Designing a Minibinder for a Four-Helix Bundle Copper-Binding Protein

A single tyrosine stands out among the aliphatic and polar side chains of the binding site on this target, a four-helix bundle copper-binding protein from Xanthomonadales. Its partner is a 93-residue minibinder. All structures and binding effects described here come from prediction, not from laboratory tests.

Target sequence: MLRFLNPSPDTASARAVEACLRCYSTCMSAGLLPYRGVSEAWLDDEVRQLLIVTAELCKVTAKYLRTGNSQAGALCAVCADLCSECADACDARGGLTECARDCRLCTSRSRDVARM

Starting binder: KKVEDPKEIEEALYWINVAKRLLKRLAKKLVKKFGSKNGDKLVEKYMKEFNKLLEKAYKKYLETGDGEPSDIFMDIAEKQLAKFFEEIEKKLQ

The binder's first helix runs across the target from Gln49 and Ile52 to Val78 and Leu82, while its third helix meets Val60, Tyr64 and Leu75. Each round mutates the running best, initially the starting binder, and only improvements are carried forward.

Round 1 makes the mutation V18L at a first-helix valine that rests against the target's Ile52. Predicted affinity falls. Leucine keeps that contact and adds the target's Gln49, but binder Phe85 loses target Ala74, so the extra bulk may shift how the binder sits.

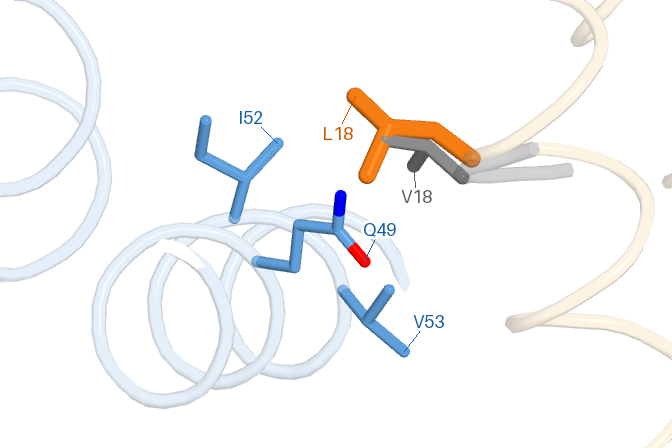
V18L beside target Gln49, Ile52 and Val53, with the old side chain gray, the new one orange and target residues blue. Here and below, any dashes link polar atoms that lie close in one sampled model; the discussion ignores those that don't recur across predictions.

In round 2, W15Q replaces a first-helix tryptophan lying against target Ile52 and Glu56. The variant is predicted to bind more weakly. Glutamine finds no lasting partner, and binder Phe85 loses target Tyr64. The broad ring probably covers surface that a smaller, polar side chain cannot.

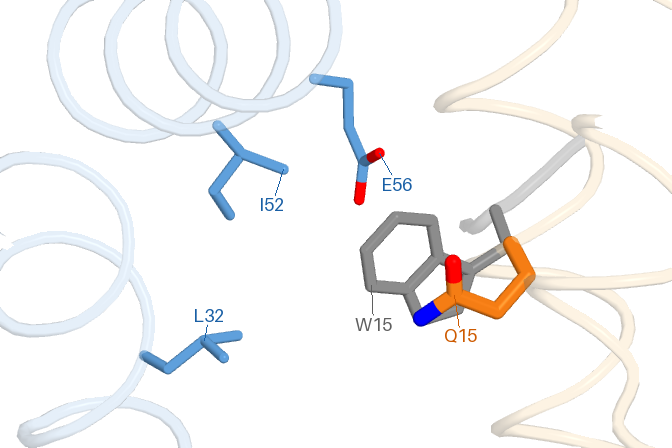
W15Q with target Leu32, Ile52 and Glu56.

Round 3 combines R25M and L81K. Arg25, in the first helix, touches target Leu82 and forms a salt bridge with target Glu85, while Leu81, in the third, meets target Leu75. The pair is computed to be strongly unfavorable. No reliable bound arrangement emerges, so new contacts cannot be assigned. Either losing the salt bridge or placing a charge against a hydrophobic surface could be responsible.

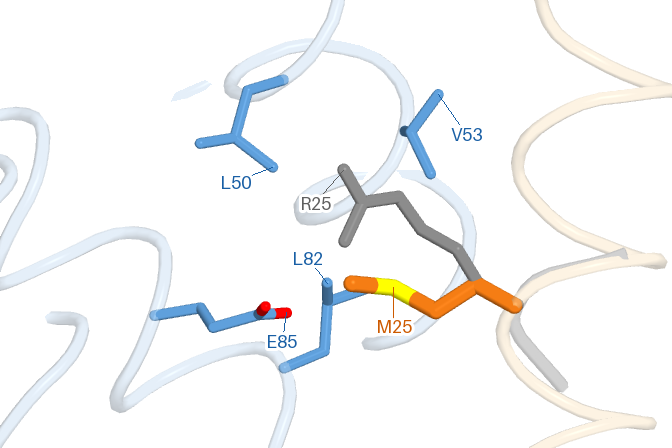
R25M, laid onto the earlier design's pose, with target Leu50, Val53, Leu82 and Glu85.

Round 4 tries L26I, where the first helix contacts target Leu57 and Val78. Predicted affinity rises sharply, and this variant becomes the running best. Isoleucine keeps both contacts and also reaches target Leu75, although binder Arg21 loses its salt bridge to target Glu46. The two isomers are equal in size, so branching nearer the backbone probably fits this hydrophobic patch better.

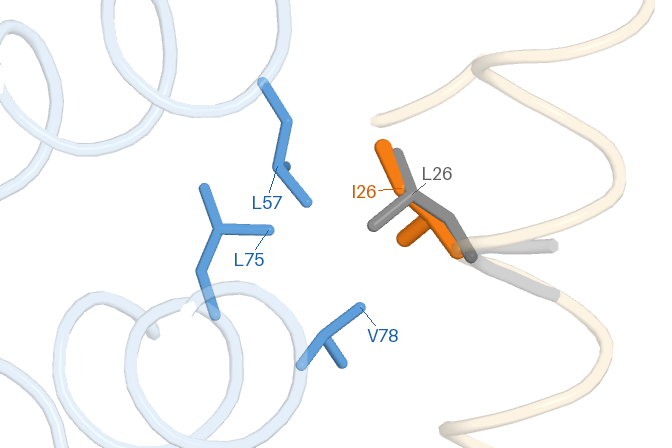
L26I with target Leu57, Leu75 and Val78.

In round 5, F85V changes a third-helix phenylalanine that lies among target Tyr64, Gln71, Ala74 and Leu75. The variant comes out far behind in the prediction. Valine retains only Gln71, and binder Ile26 and Leu81 both lose Leu75. New salt bridges from binder Lys29 and Lys33 apparently cannot make up for the lost packing.

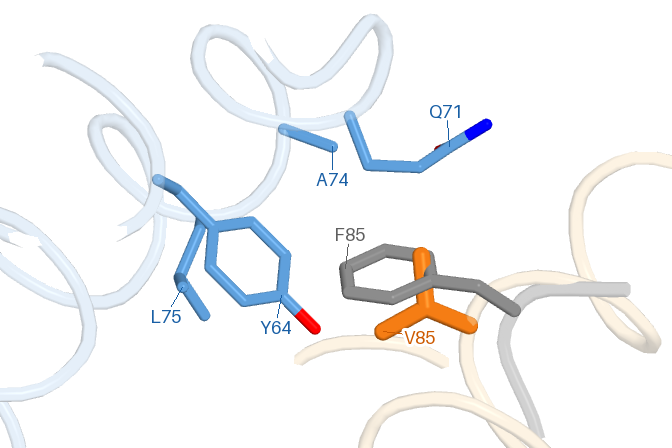
F85V with target Tyr64, Gln71, Ala74 and Leu75.

Round 6 replaces the same ring through F85E. This is predicted to destabilize the complex severely. Glutamate touches target Tyr64 and Gln71 and hydrogen-bonds to Asn69, but misses Ala74 and Leu75, and binder Leu30 and Leu81 lose hydrophobic contacts too. In this design, a carboxylate seems a poor substitute for the ring's nonpolar surface.

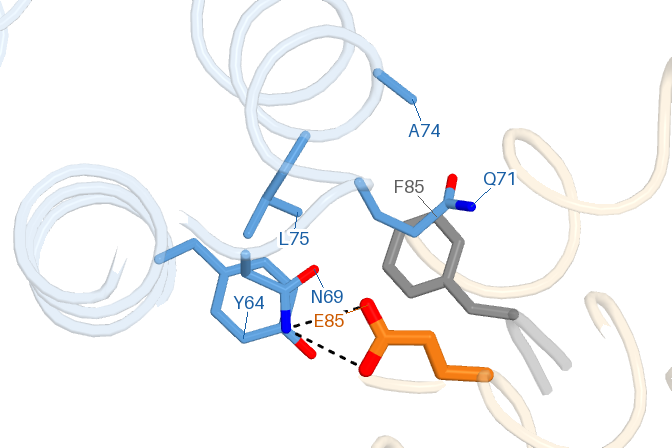
F85E with target Tyr64, Asn69, Gln71, Ala74 and Leu75.

Round 7 introduces K33R late in the first helix, where lysine only grazes target Ala77. The variant is predicted to bind more tightly and becomes the running best. Arginine settles against Ala77, perhaps helped by its broad guanidinium group. Farther away, binder Asn17 hydrogen-bonds to target Gln49 and binder Arg21 regains its salt bridge, which may also contribute.

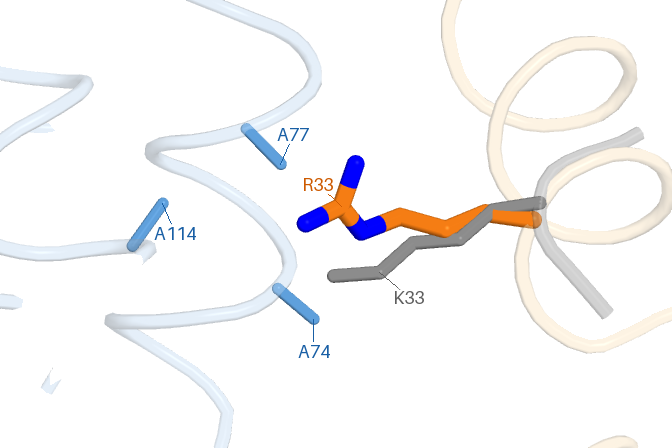
K33R with target Ala74, Ala77 and Ala114.

In round 8, N17K replaces the first-helix asparagine that hydrogen-bonds to target Gln49. Predicted affinity is essentially unchanged, so asparagine stays. Lysine leans against Gln49 instead, suggesting that this particular hydrogen bond is replaceable.

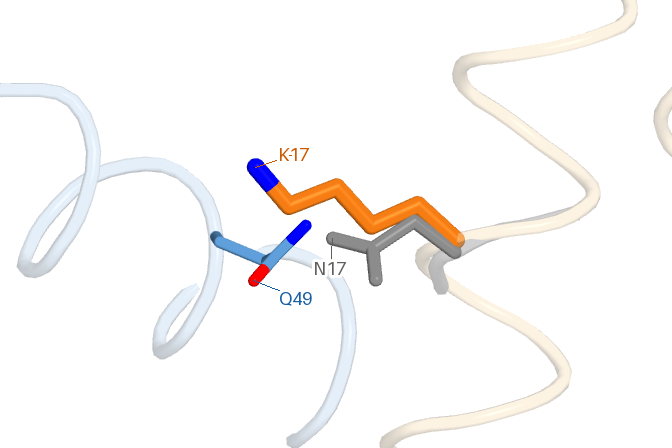
N17K with target Gln49.

Round 9 pairs N17L, at the same asparagine, with L81F, at the leucine touching target Leu75. The variant is predicted to bind far more weakly. Leu17 makes no lasting contact, while Phe81 reaches target Val60 as well as Leu75. Contacts shift elsewhere, with binder Trp15 trading target Met28 and Glu56 for Leu32. The larger ring may displace the binder, but neither mutation is tested alone.

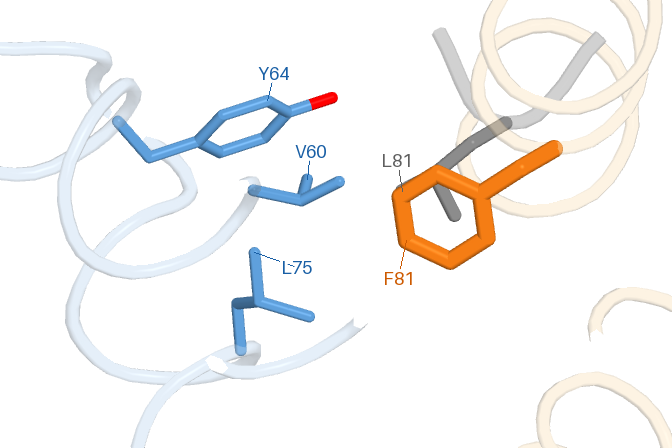
L81F with target Val60, Tyr64 and Leu75.

Round 10 applies R33V to the arginine resting on target Ala77. The mutation is computed to be unfavorable. Valine has no stable contact with the target, probably because it is too short to span the gap.

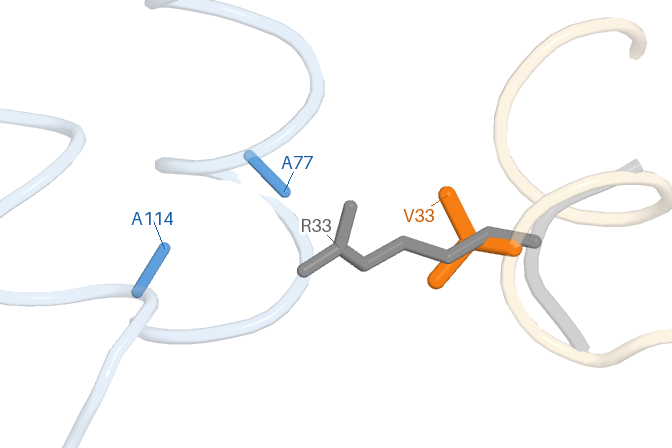
R33V with target Ala77 and Ala114.

Round 11 makes two first-helix mutations, Y14L and R25Y. Tyr14 only brushes target Arg48, Gln49 and Ile52, while Arg25 contacts target Leu82 and pairs with Glu85. The variant comes out ahead in the prediction, and both mutations join the running best. Leu14 packs against Ile52. Tyr25 lies across target Val78, Leu82 and Glu85, hydrogen-bonding to Glu85 and the backbone of Leu82. A ring with a polar tip plausibly suits this mixed surface, though the gain cannot be assigned to either mutation.

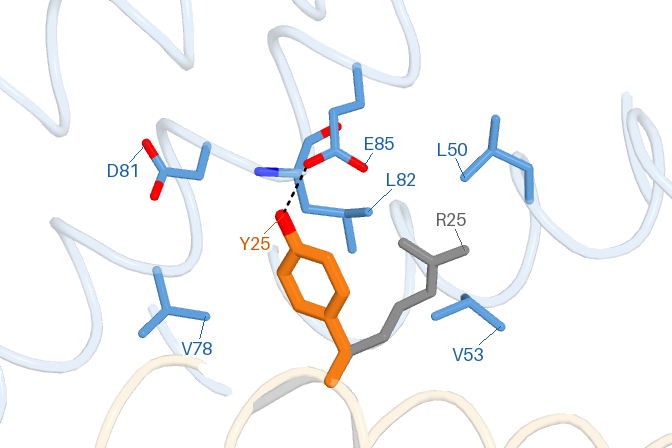
R25Y with target Leu50, Val53, Val78, Asp81, Leu82 and Glu85.

In round 12, V18A shortens the valine now touching target Ile52 and Val53. Predicted binding holds level, and valine is retained. Alanine makes only glancing contacts. Taken with round 1, this suggests that the position tolerates a smaller side chain more readily than a larger one.

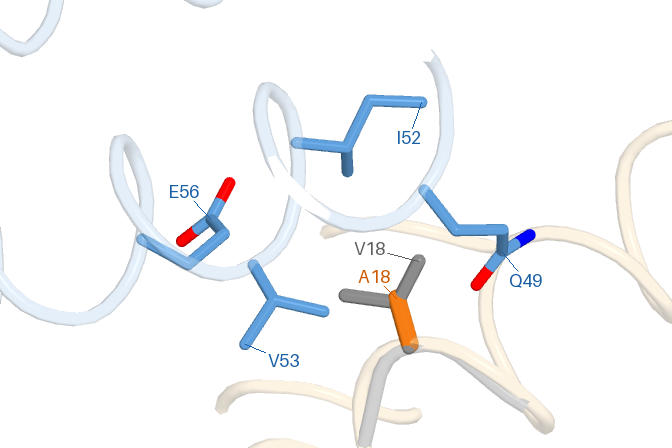
V18A with target Gln49, Ile52, Val53 and Glu56.

Round 13 combines M74S and F85E in the third helix. Met74 rests on target Glu56, and Phe85 on target Tyr64, Gln71 and Ala74. The variant comes out about even in the prediction and is not kept. Serine scarcely reaches Glu56, while the new glutamate touches Tyr64 and Gln71 and hydrogen-bonds to Tyr64. That bond, M74S or the mutations adopted since round 6 might explain why glutamate is now tolerated, but the contacts do not settle it.

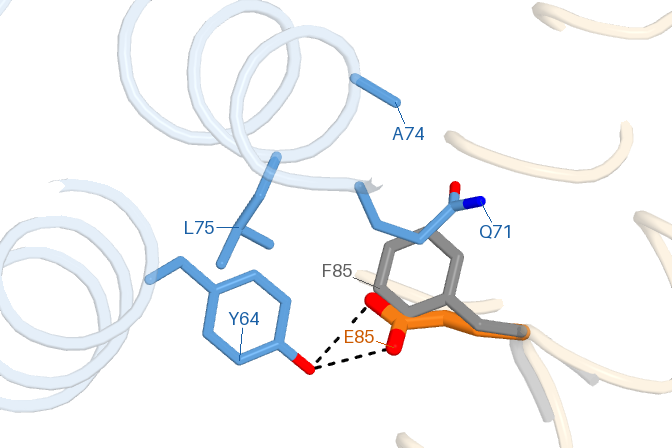
F85E with target Tyr64, Gln71, Ala74 and Leu75.

Round 14 joins F85V, at that same phenylalanine, with L22A, at a first-helix leucine contacting target Val53, Glu56 and Leu57. Predicted affinity falls steeply. Ala22 merely skims Val53, and Val85 again holds only target Gln71. Lost hydrophobic packing is the likely cause, but F85V was already costly alone, so the share due to L22A is unknown.

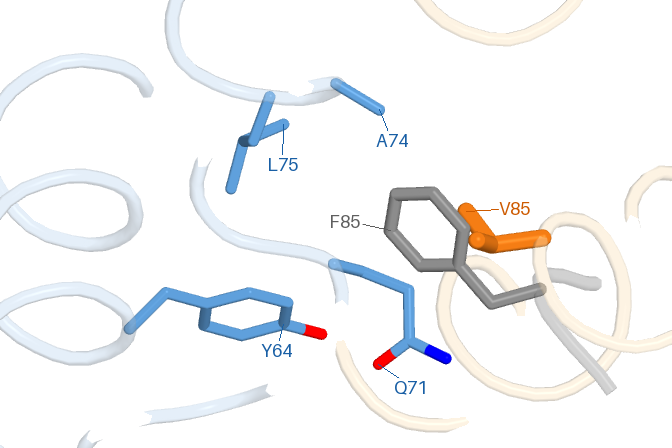
F85V with target Tyr64, Gln71, Ala74 and Leu75.

In round 15, F34V alters a first-helix phenylalanine in faint contact with target Gln71 and Ala74. The mutation is computed to be neutral and is set aside. Valine makes no sustained contact, so this ring probably contributes little.

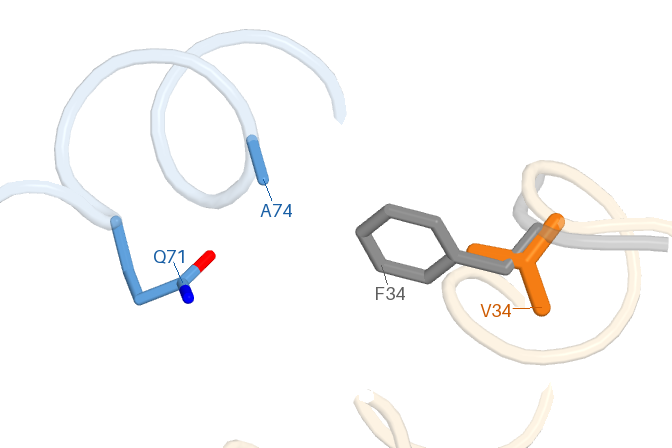
F34V with target Gln71 and Ala74.

Round 16 tests R21K. This first-helix arginine forms a salt bridge with target Glu46, hydrogen-bonds to Gln49 and touches Val53. Predicted affinity hardly moves, and the running best stands. Lysine keeps only the hydrogen bond, implying that the other contacts are dispensable.

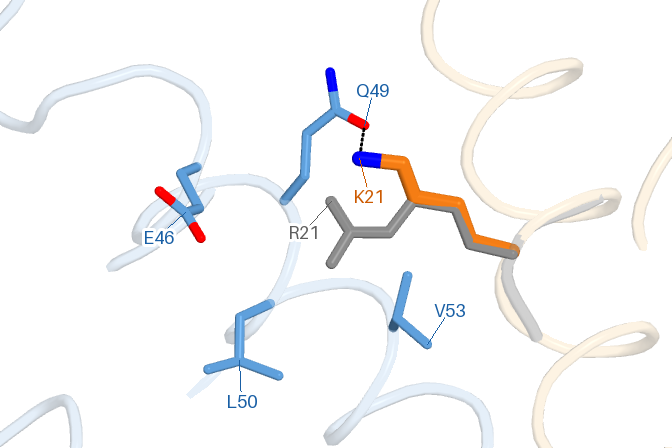
R21K with target Glu46, Gln49, Leu50 and Val53.

Round 17 combines R21N, at the same arginine, with E89Y, at a third-helix glutamate hydrogen-bonded to target Gln71. The variant is predicted to bind about as tightly and is not adopted. Asn21 still bonds to target Gln49, while Tyr89 finds no regular partner. Unless the two effects cancel, the lost polar contacts seem to matter little.

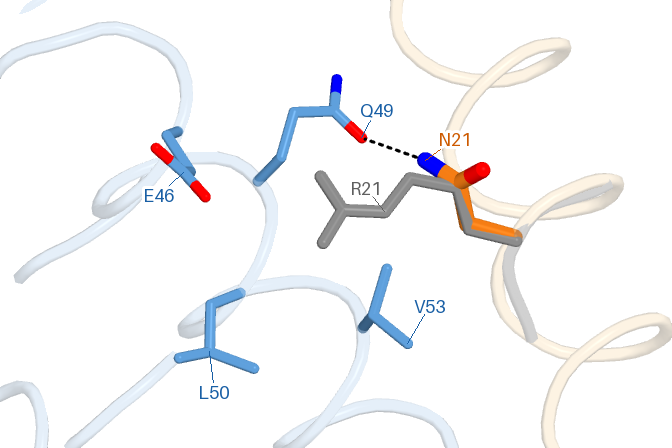
R21N with target Glu46, Gln49, Leu50 and Val53.

Round 18 makes N38G at a binder loop residue with no persistent target contact. The prediction shows no appreciable change, so asparagine remains. Glycine also stays clear of the target, which probably explains the indifference.

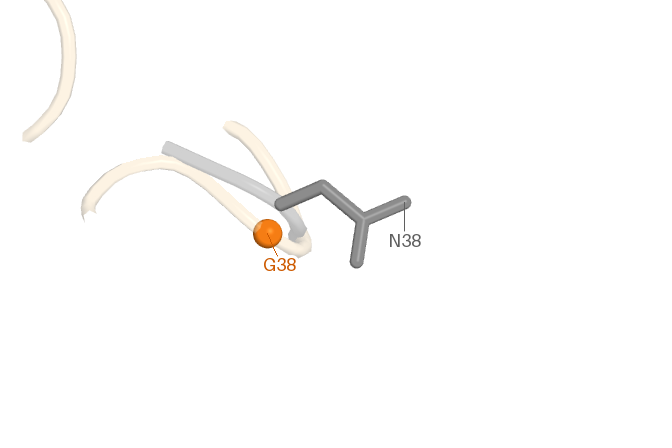
N38G, with no target residue close enough to draw.

The best design overall is the one from round 11, carrying Y14L, R25Y, L26I and K33R. It is predicted to bind far more tightly than the starting binder, and its interface is modelled with confidence.

Final binder: KKVEDPKEIEEALLWINVAKRLLKYIAKKLVKRFGSKNGDKLVEKYMKEFNKLLEKAYKKYLETGDGEPSDIFMDIAEKQLAKFFEEIEKKLQ

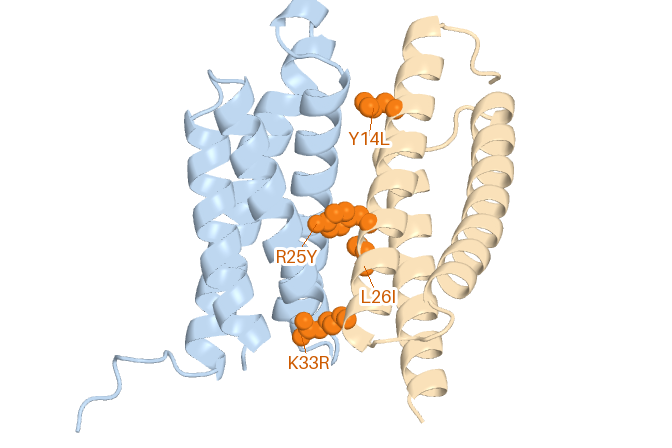
The final complex, with the target pale blue, the binder pale orange and side chains that differ from the start as orange spheres.

Against this target, the predictions favor closely fitted hydrophobic side chains on both contacting helices. The clearest cases are isoleucine at binder position 26, against target Leu57, Leu75 and Val78, tryptophan at 15, over target Ile52 and Glu56, and phenylalanine at 85, beside target Tyr64. They also favor arginine at binder position 33, although its contact does not persist in the final model, and Leu14 together with Tyr25. Binder Leu22 and Leu81 appear worth keeping, on evidence from paired mutations only.

Binder positions 21, 34 and 38 accept the substitutions tried, and position 17 accepts lysine. The predictions disfavor enlarging position 18 to leucine, putting glutamine at 15, or using valine at 33 or 85. Glutamate at 85 is a risk, tolerated in one setting and strongly unfavorable in another. Overall, the modelled interface appears to depend more on side-chain shape and packing than on any single salt bridge.